The target is a DUF2630 family protein from Phyllobacteriaceae.

Target sequence: MAYDDQITKRLAAIHSRLDQIAKEEAHPNLLGGEASRRVYDTQRDLLIAETEELLDRWERLRDAHQTPEAN

Starting nanobody (VHH), numbered sequentially along the chain: QVQLQESGGGLVQAGGSLRLSCAASGFTFGIYRMGWYRQAPGKEREFVAAIKSTGSTGYADSVKGRFTISRDNAKNTVYLQMNSLKPEDTAVYYCAALVFRGGRLTDYWGQGTQVTVSS

Predicted structure:
Amino acid sequence: MAYDDQITKRLAAIHSRLDQIAKEEAHPNLLGGEASRRVYDTQRDLLIAETEELLDRWERLRDAHQTPEAN
Amino acid sequence: QVQLQESGGGLVQAGGSLRLSCAASGFTFGIYRMGWYRQAPGKEREFVAAIKSTGSTGYADSVKGRFTISRDNAKNTVYLQMNSLKPEDTAVYYCAALVFRGGRLTDYWGQGTQVTVSS
């Protein structure tokens, strides 16, 4: 459905960015330090928070289009 | 492959305690919410507890104040501490996660662990 396409496309983008952050952190950074770590931590926190919002939205849309979930 | 494996179930007397564990693999554990569900014989599976990646928790009314969900992201593990157990808590307990993989969100379930509370 169109709503799950939009959510899943954004989730794919978030996963790609998280992977890129992990790769950048795994390689020694000549300019690394507290400032670089704070930037990556901030970006990661924002992506995680957006992931939680997208999952909440997906579950609400799923519930609105279906009978109550089977366990 | 996404795998969820429960452990820690067993036989316990009413009023007793158990701690369930769920080891997760095959996905980025720290960004996903995790949940516990249970199913007694002849009944539908029901929600027990959930924990978001942020640490926020939710509980079924029947277990509030007695059960505590927690997670250890370093160990890729979610826990369910069950205190003041009642015979009504007897069920197979399942760990679950809603994971984005292969371009879609899918519910994944463990095999379950039996909890039996004797009176």
């Amino acid at each position: 459905m169109a709503y799950d396409d939009q959510i899943t496309k954004r989730l794919a983008a978030i996963h790609s960015r998280l992977d890129q952050i992990a790769k950048e952190e795994a390689h020694p950074n000549l300019l690394g330090g507290e400032a670089s770590r704070r930037v990556y931590d901030t970006q990661r926190d924002l992506l995680i928070a957006e992931t939680e919002e997208l999952l909440d939205r997906w579950e609400r849309l799923r519930d609105a289009h279906q009978t109550p979930e089977a366990n | 492959q996404v795998q969820l494996q429960e452990s820690g179930g067993g036989l316990v007397q009413a009023g007793g305690s158990l701690r369930l564990s769920c080891a997760a693999s095959g996905f980025t554990f720290g960004i996903y919410r995790m949940g516990w569900y249970r199913q007694a014989p002849g009944k539908e599976r029901e929600f027990v507890a959930a924990i978001k990646s942020t640490g926020s928790t939710g509980y079924a009314d029947s277990v509030k104040g007695r059960f505590t969900i927690s997670r250890d992201n370093a160990k890729n593990t979610v826990y369910l501490q069950m205190n003041s157990l009642k015979p009504e808590d007897t069920a197979v307990y399942y760990c679950a996660a809603l994971v984005f993989r292969g371009g879609r969100l899918t519910d994944y379930w463990g095999q379950g662990t039996q909890v039996t509370v004797s009176s």

All structures and effects on binding described here are computed, and none is measured.

The first design, I31V+F100Y, leaves predicted binding about unchanged. In the binder's CDR1, the smaller V31 keeps target L18 and trades I48 for T51. In CDR3, Y100 lies against target T8, L11, A12 and H15 just as phenylalanine does, suggesting that either ring fits here. The starting sequence remains the template, the best design so far, on which new edits are made.

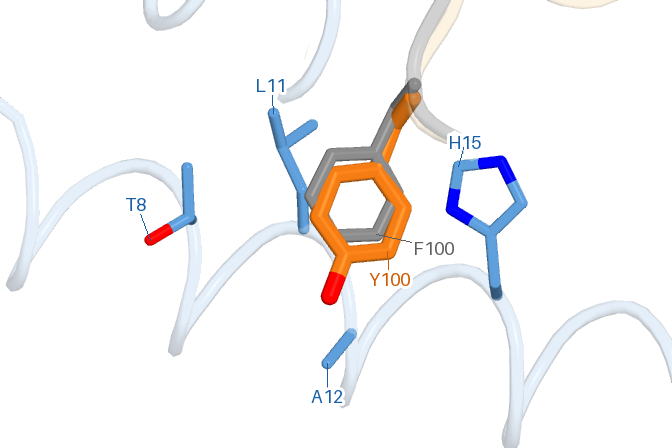
F100Y beside target T8, L11, A12 and H15, with the old side chain gray, the new one orange and target residues blue. These views use one predicted model apiece and draw its polar contacts as dashes; the text goes by what most predictions agree on, which may be fewer bonds.

I31F+F100V is predicted to bind more weakly than the template. It puts a bulky ring where I31 meets target L18 and I48, and removes the ring that spans the target helix from T8 to H15. The design cannot be placed reliably, so its new contacts are unknown.

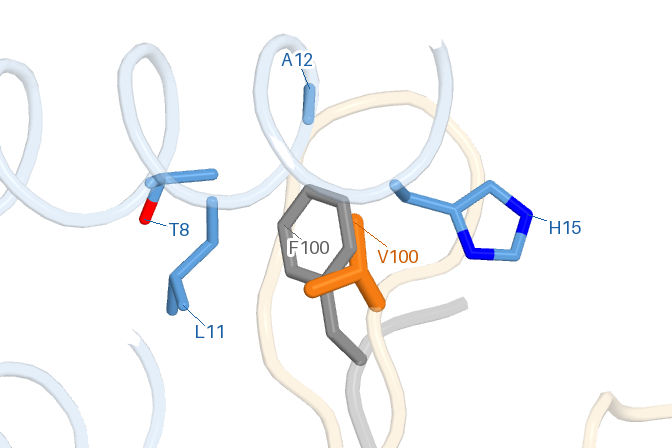
F100V with target T8, L11, A12 and H15.

With I31L+S53P, predicted binding is improved. L31 keeps target L18 and I48 and also reaches H15 and T51. In CDR2, P53 gives up serine's hydrogen bonds to target E52 and rests against I48 and E52 instead. Nearby, binder Y32 gains target L55, while binder R33 loses L55 and its salt bridge to E52. Broader nonpolar packing may outweigh the lost polar bonds, though neither edit can be credited alone. This design becomes the template.

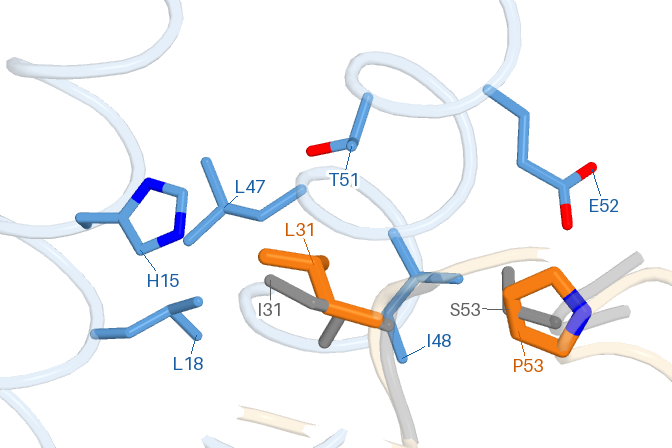
I31L+S53P with target H15, L18, I48, T51 and E52.

R33N+L105Y is a far poorer predicted binder. In the template, R33 of CDR1 forms salt bridges with target D56 and E59 and a hydrogen bond to the E52 backbone, while L105 of CDR3 sits against target L11, L55 and W58. No dependable pose emerges, but a short, neutral asparagine cannot make those salt bridges, and tyrosine may crowd the hydrophobic patch.

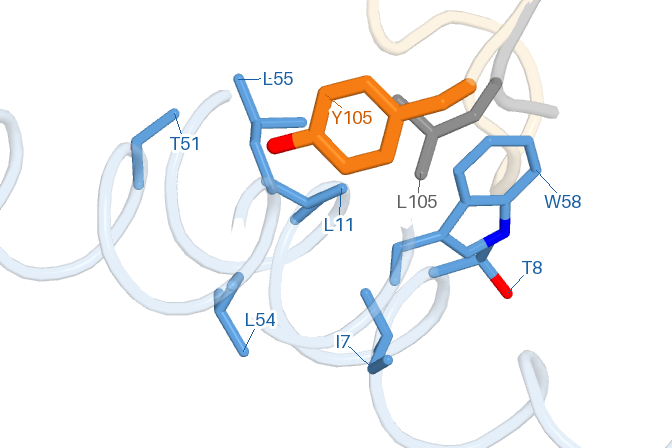
L105Y laid onto the template's pose, near target T8, L11, L55 and W58.

Y32R+P53G is expected to hurt badly. The CDR1 tyrosine hydrogen-bonds to target H15 and leans on L55, whereas R32 only grazes E52. G53 exchanges proline's packing against target I48 and E52 for a backbone hydrogen bond to E52. Binder R33 regains its E52 salt bridge and L55 contact, but binder L31 loses target I48 and F100 loses H15, so the nonpolar fit seems to loosen beyond the edited sites.

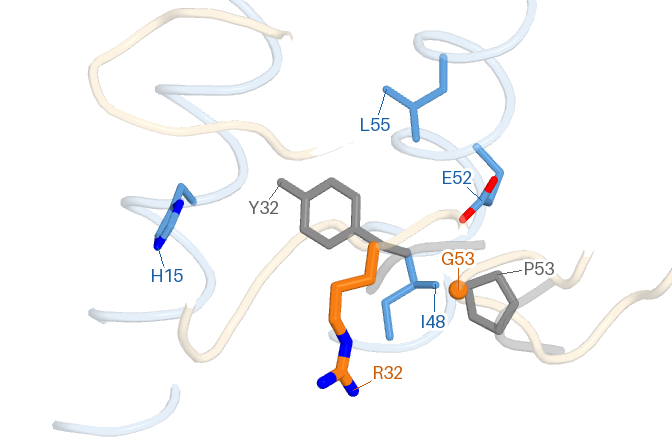
Y32R+P53G with target H15, I48, E52 and L55.

For Y32L+T54I, predicted binding is greatly reduced. Leucine has no hydroxyl to keep the hydrogen bond from Y32 to target H15, while T54 in CDR2 has only a marginal contact with target E52 to lose. The tyrosine is the likelier loss, although the modelled complex is too uncertain to confirm this.

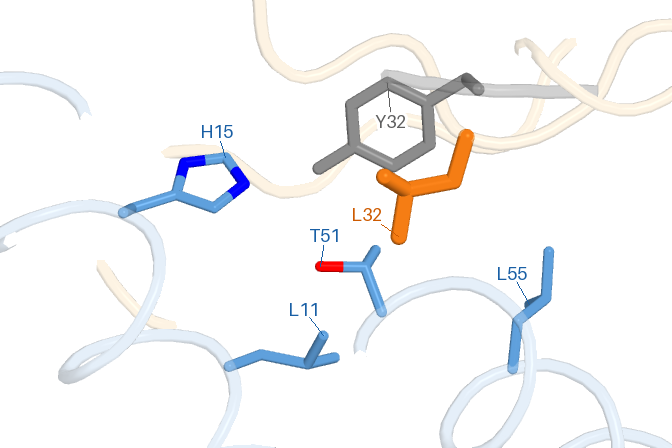
Y32L with target L11, H15, T51 and L55.

L31K+L98I is predicted to be very harmful. Lysine brings a charge to the largely nonpolar site that L31 fills among target H15, L18, I48 and T51. In CDR3, isoleucine moves the branch point of the side chain that meets target L55, W58 and E59. Either change could spoil the fit, and there is no trustworthy pose to tell them apart.

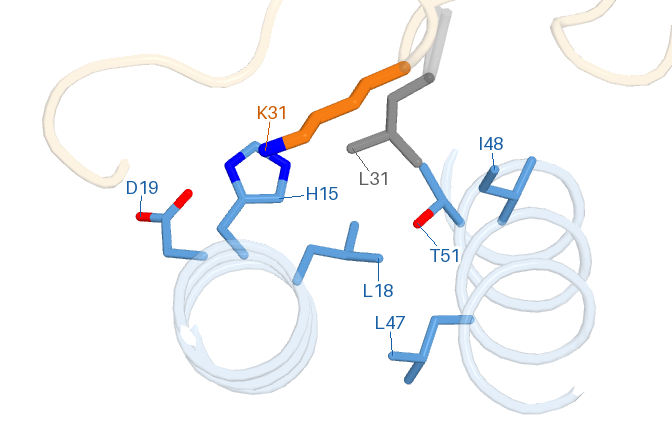
L31K with target H15, L18, D19, I48 and T51.

T28L+L105I is predicted to bind more tightly. T28 in CDR1 has no lasting contact with the target, but L28 reaches target H15. I105 keeps leucine's contacts with target L11, L55 and W58 and adds T8. Both edits extend the packing along the same helix, and either or both may account for the gain. They are carried forward, with I31L+S53P, as the new template.

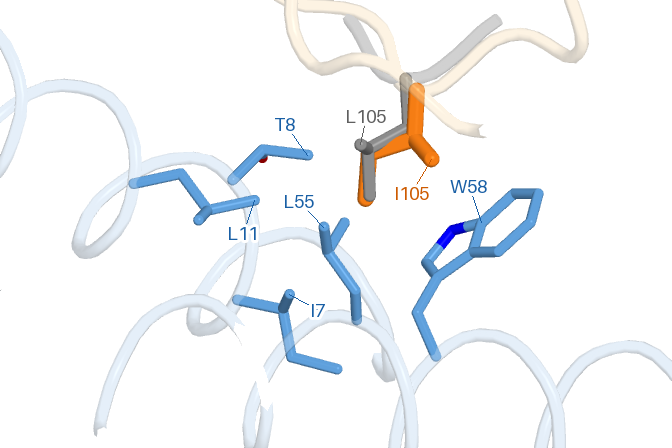
L105I with target I7, T8, L11, L55 and W58.

F100Y+I105F is predicted to bind far more weakly than this template. Y100 gains a hydrogen bond to the backbone of target T8 but loses H15. F105 touches the same residues as isoleucine, while binder L98 comes off target L55. Since F100Y is tolerated alongside I31V in the first design, the larger ring at 105 is the stronger suspect, perhaps because it displaces its neighbors.

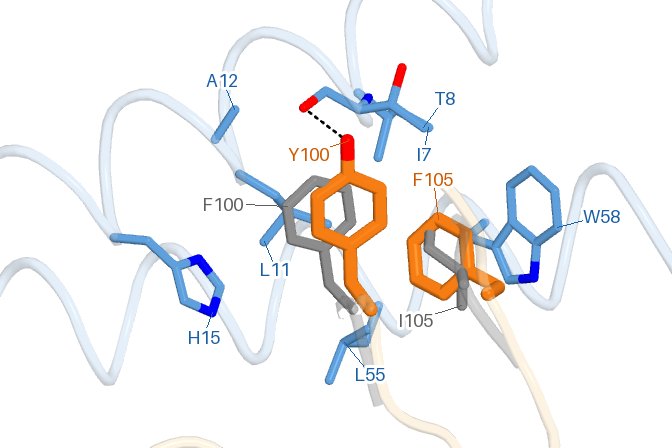
F100Y+I105F with target T8, L11, A12, H15, L55 and W58.

G30I+R33T sharply reduces predicted binding. G30 in CDR1 only brushes target I48, and isoleucine there adds bulk and restricts the loop's backbone. Threonine removes the positive charge that R33 offers to target D56 and E59. The lost salt bridges are a plausible cause, but the design finds no well-defined position on the target.

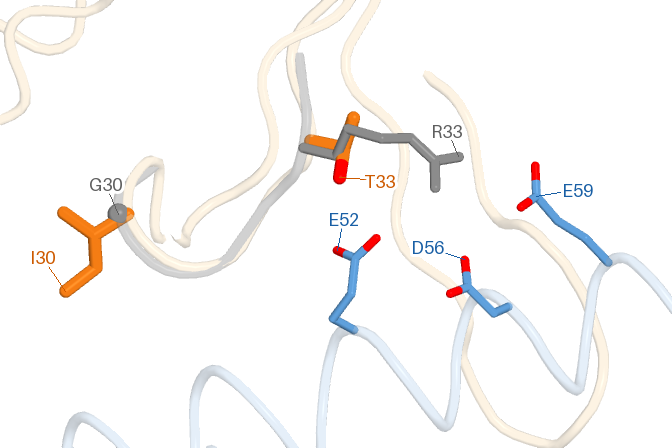
G30I+R33T laid onto the template's pose, near target E52, D56 and E59.

F100I+I105Y makes a much poorer predicted binder. The template has a ring over target T8, L11, A12 and H15 and a branched aliphatic chain reaching L55 and W58, and these edits reverse that arrangement. The new contacts cannot be established, but the result suggests that the two shapes are not interchangeable.

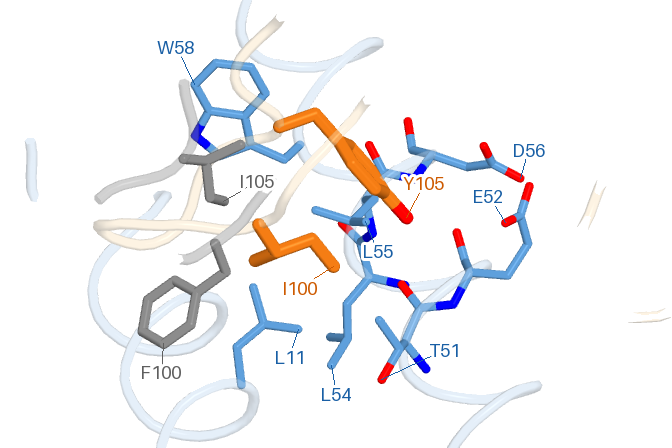
F100I+I105Y laid onto the template's pose, near target L11, T51, L55 and W58.

F100S+I105M is expected to hurt severely. Of the target residues under the phenylalanine ring, the small S100 keeps only L11, while M105 loses L11 and retains T8, L55 and W58. Binder L31 also loses target H15, and binder L98 loses L55 and E59. A salt bridge gained between binder K52 and target D56 apparently cannot make up for so much lost packing.

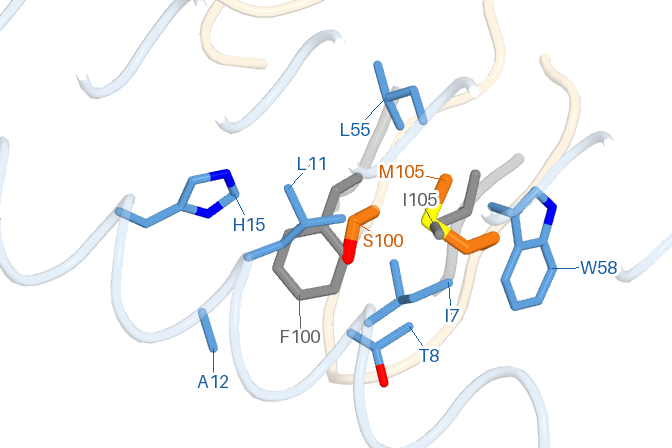
F100S+I105M with target T8, L11, A12, H15, L55 and W58.

With R33K+L98H, predicted binding is reduced. K33 still pairs with target E59 but no longer with D56, probably because its amine cannot span the two as arginine's broad guanidinium group does. The more polar H98 stays against target W58 and E59 but loses leucine's contact with L55. Either loss could contribute.

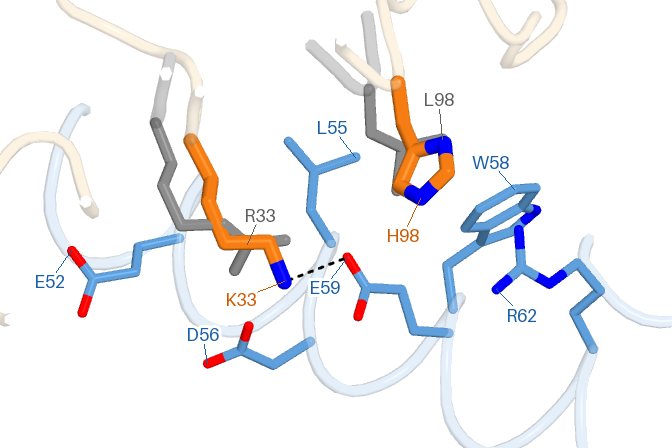
R33K+L98H with target L55, D56, W58 and E59.

F100H+I105V is a poorer predicted binder than the template. The smaller histidine ring still covers target T8, L11 and A12 but misses H15. Valine, a carbon short of isoleucine, holds target L55 and W58 and lets go of T8 and L11. Both edits thin the packing on the same helix, which may explain the decline.

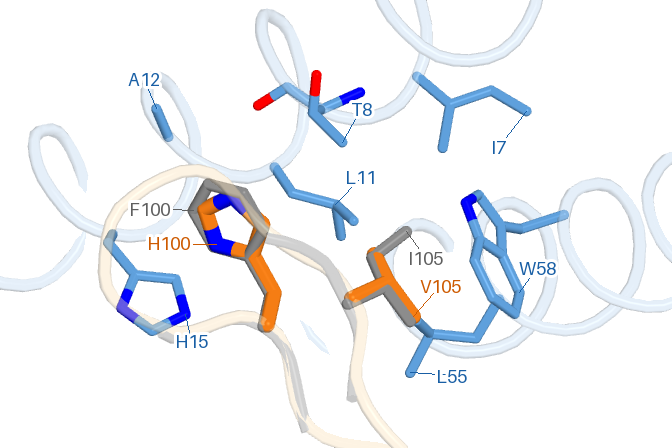
F100H+I105V with target T8, L11, A12, H15, L55 and W58.

F100I+I105V is predicted to bind much more weakly. V105 again loses target T8 and L11, while I100 keeps T8, L11 and H15 but loses A12. This design differs from the previous one only at position 100, so alongside V105, isoleucine fares worse than histidine. A flat ring may suit the surface around target A12 better, though the contacts alone do not explain the gap.

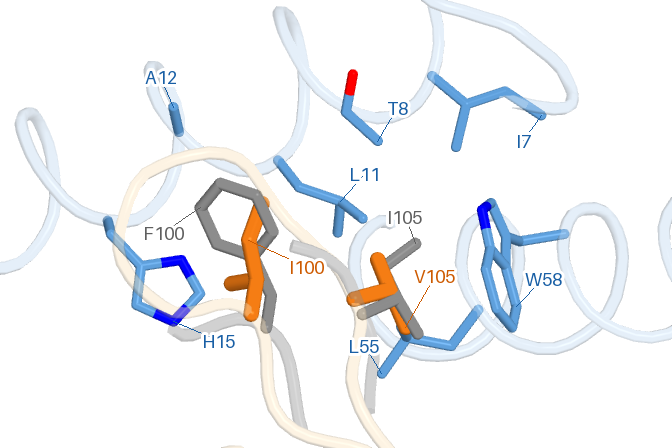
F100I+I105V with target T8, L11, A12, H15, L55 and W58.

F100S+I105L is predicted to be harmful. S100 again touches only target L11, but L105 preserves isoleucine's contacts. Binder L31 trades target H15 for I14, R33 gains a hydrogen bond to the target E52 backbone, and the backbone of binder G103 gains one to target T8. The setback is smaller than with F100S+I105M, suggesting that leucine suits position 105 better than methionine, possibly because it keeps target L11.

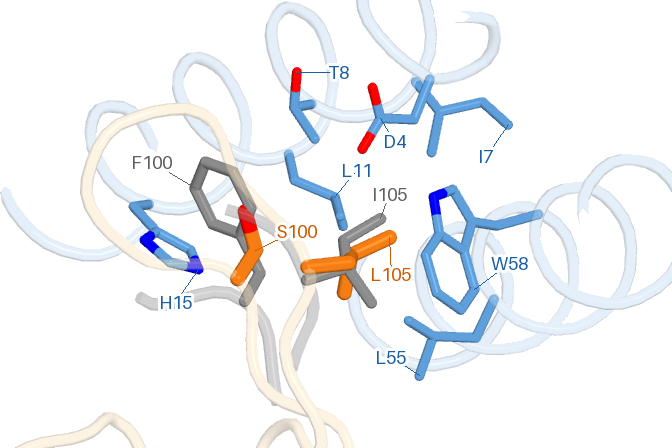
F100S+I105L with target T8, L11, H15, L55 and W58.

For G30W+R33N, predicted binding is strongly reduced. A very large ring replaces the glycine beside target I48, and asparagine removes the charge facing target D56 and E59. With no reliable model of the complex, crowding and lost salt bridges both remain possible causes.

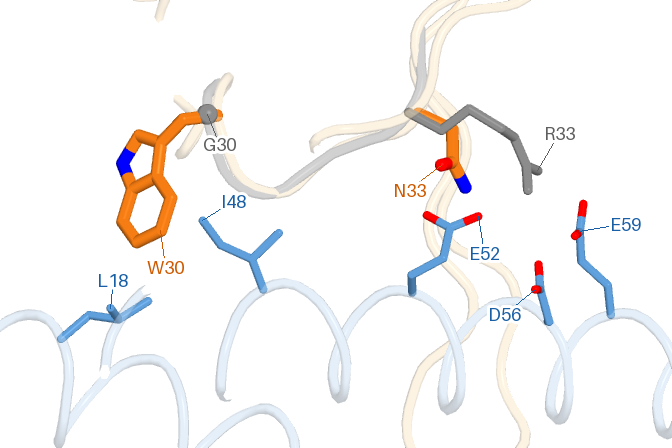
G30W+R33N laid onto the template's pose, near target L18, I48, E52, D56 and E59.

R33T+P53L is a far poorer predicted binder. Threonine cannot replace the salt bridges to target D56 and E59, and leucine puts a larger, more flexible residue where proline rests on target I48. The pose is again unresolved. Every design that neutralizes R33 fares very badly, which points to the charge, although each also carries another edit.

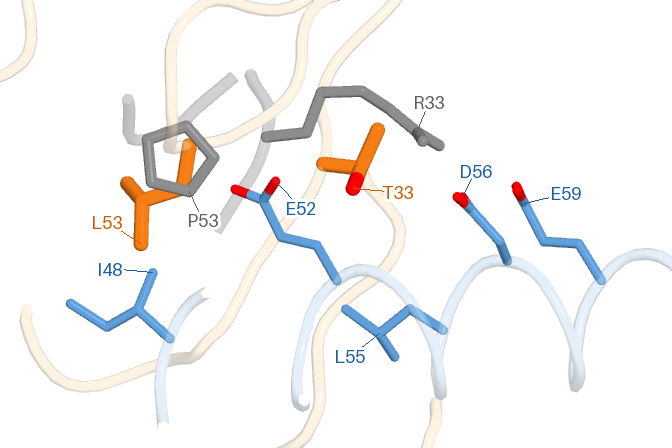
R33T+P53L with target I48, E52, L55, D56 and E59.

The best design overall is T28L+I31L+S53P+L105I. It is predicted to bind far more tightly than the starting nanobody, and its interface is modelled with moderate confidence.

Final sequence: QVQLQESGGGLVQAGGSLRLSCAASGFLFGLYRMGWYRQAPGKEREFVAAIKPTGSTGYADSVKGRFTISRDNAKNTVYLQMNSLKPEDTAVYYCAALVFRGGRITDYWGQGTQVTVSS

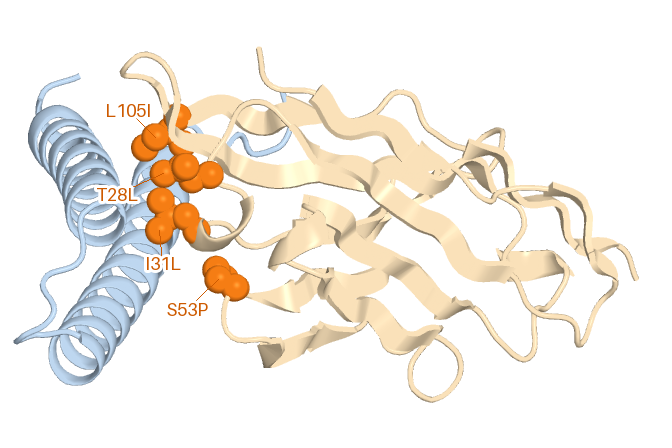
The whole final complex, with the target pale blue, the binder pale orange and side chains that differ from the start as orange spheres.

Against this target, the predictions favor closely fitted nonpolar side chains on the helices, bordered by complementary charges. Because the edits come in pairs, most preferences at single positions are inferences. In CDR1 and CDR2, the favored residues are L28 against target H15, L31 among H15, L18, I48 and T51, Y32 bonding to H15 and leaning on L55, and a compact P53 on I48. In CDR3, they are L98 against target L55, W58 and E59, an aromatic F100 along T8 to H15, and a branched aliphatic I105 linking T8 and L11 with L55 and W58. Binder R33 supplies the charge for target D56 and E59, while the unedited binder residues K52 and D107 meet target E52 and R62, respectively.

The predictions disfavor designs that neutralize R33, replace Y32, put a charge at 31 or bulk at 30, remove the ring at 100, or give 105 a ring or a side chain too short to reach target L11. A new hydrogen bond or salt bridge is not expected to repay the loss of this packing.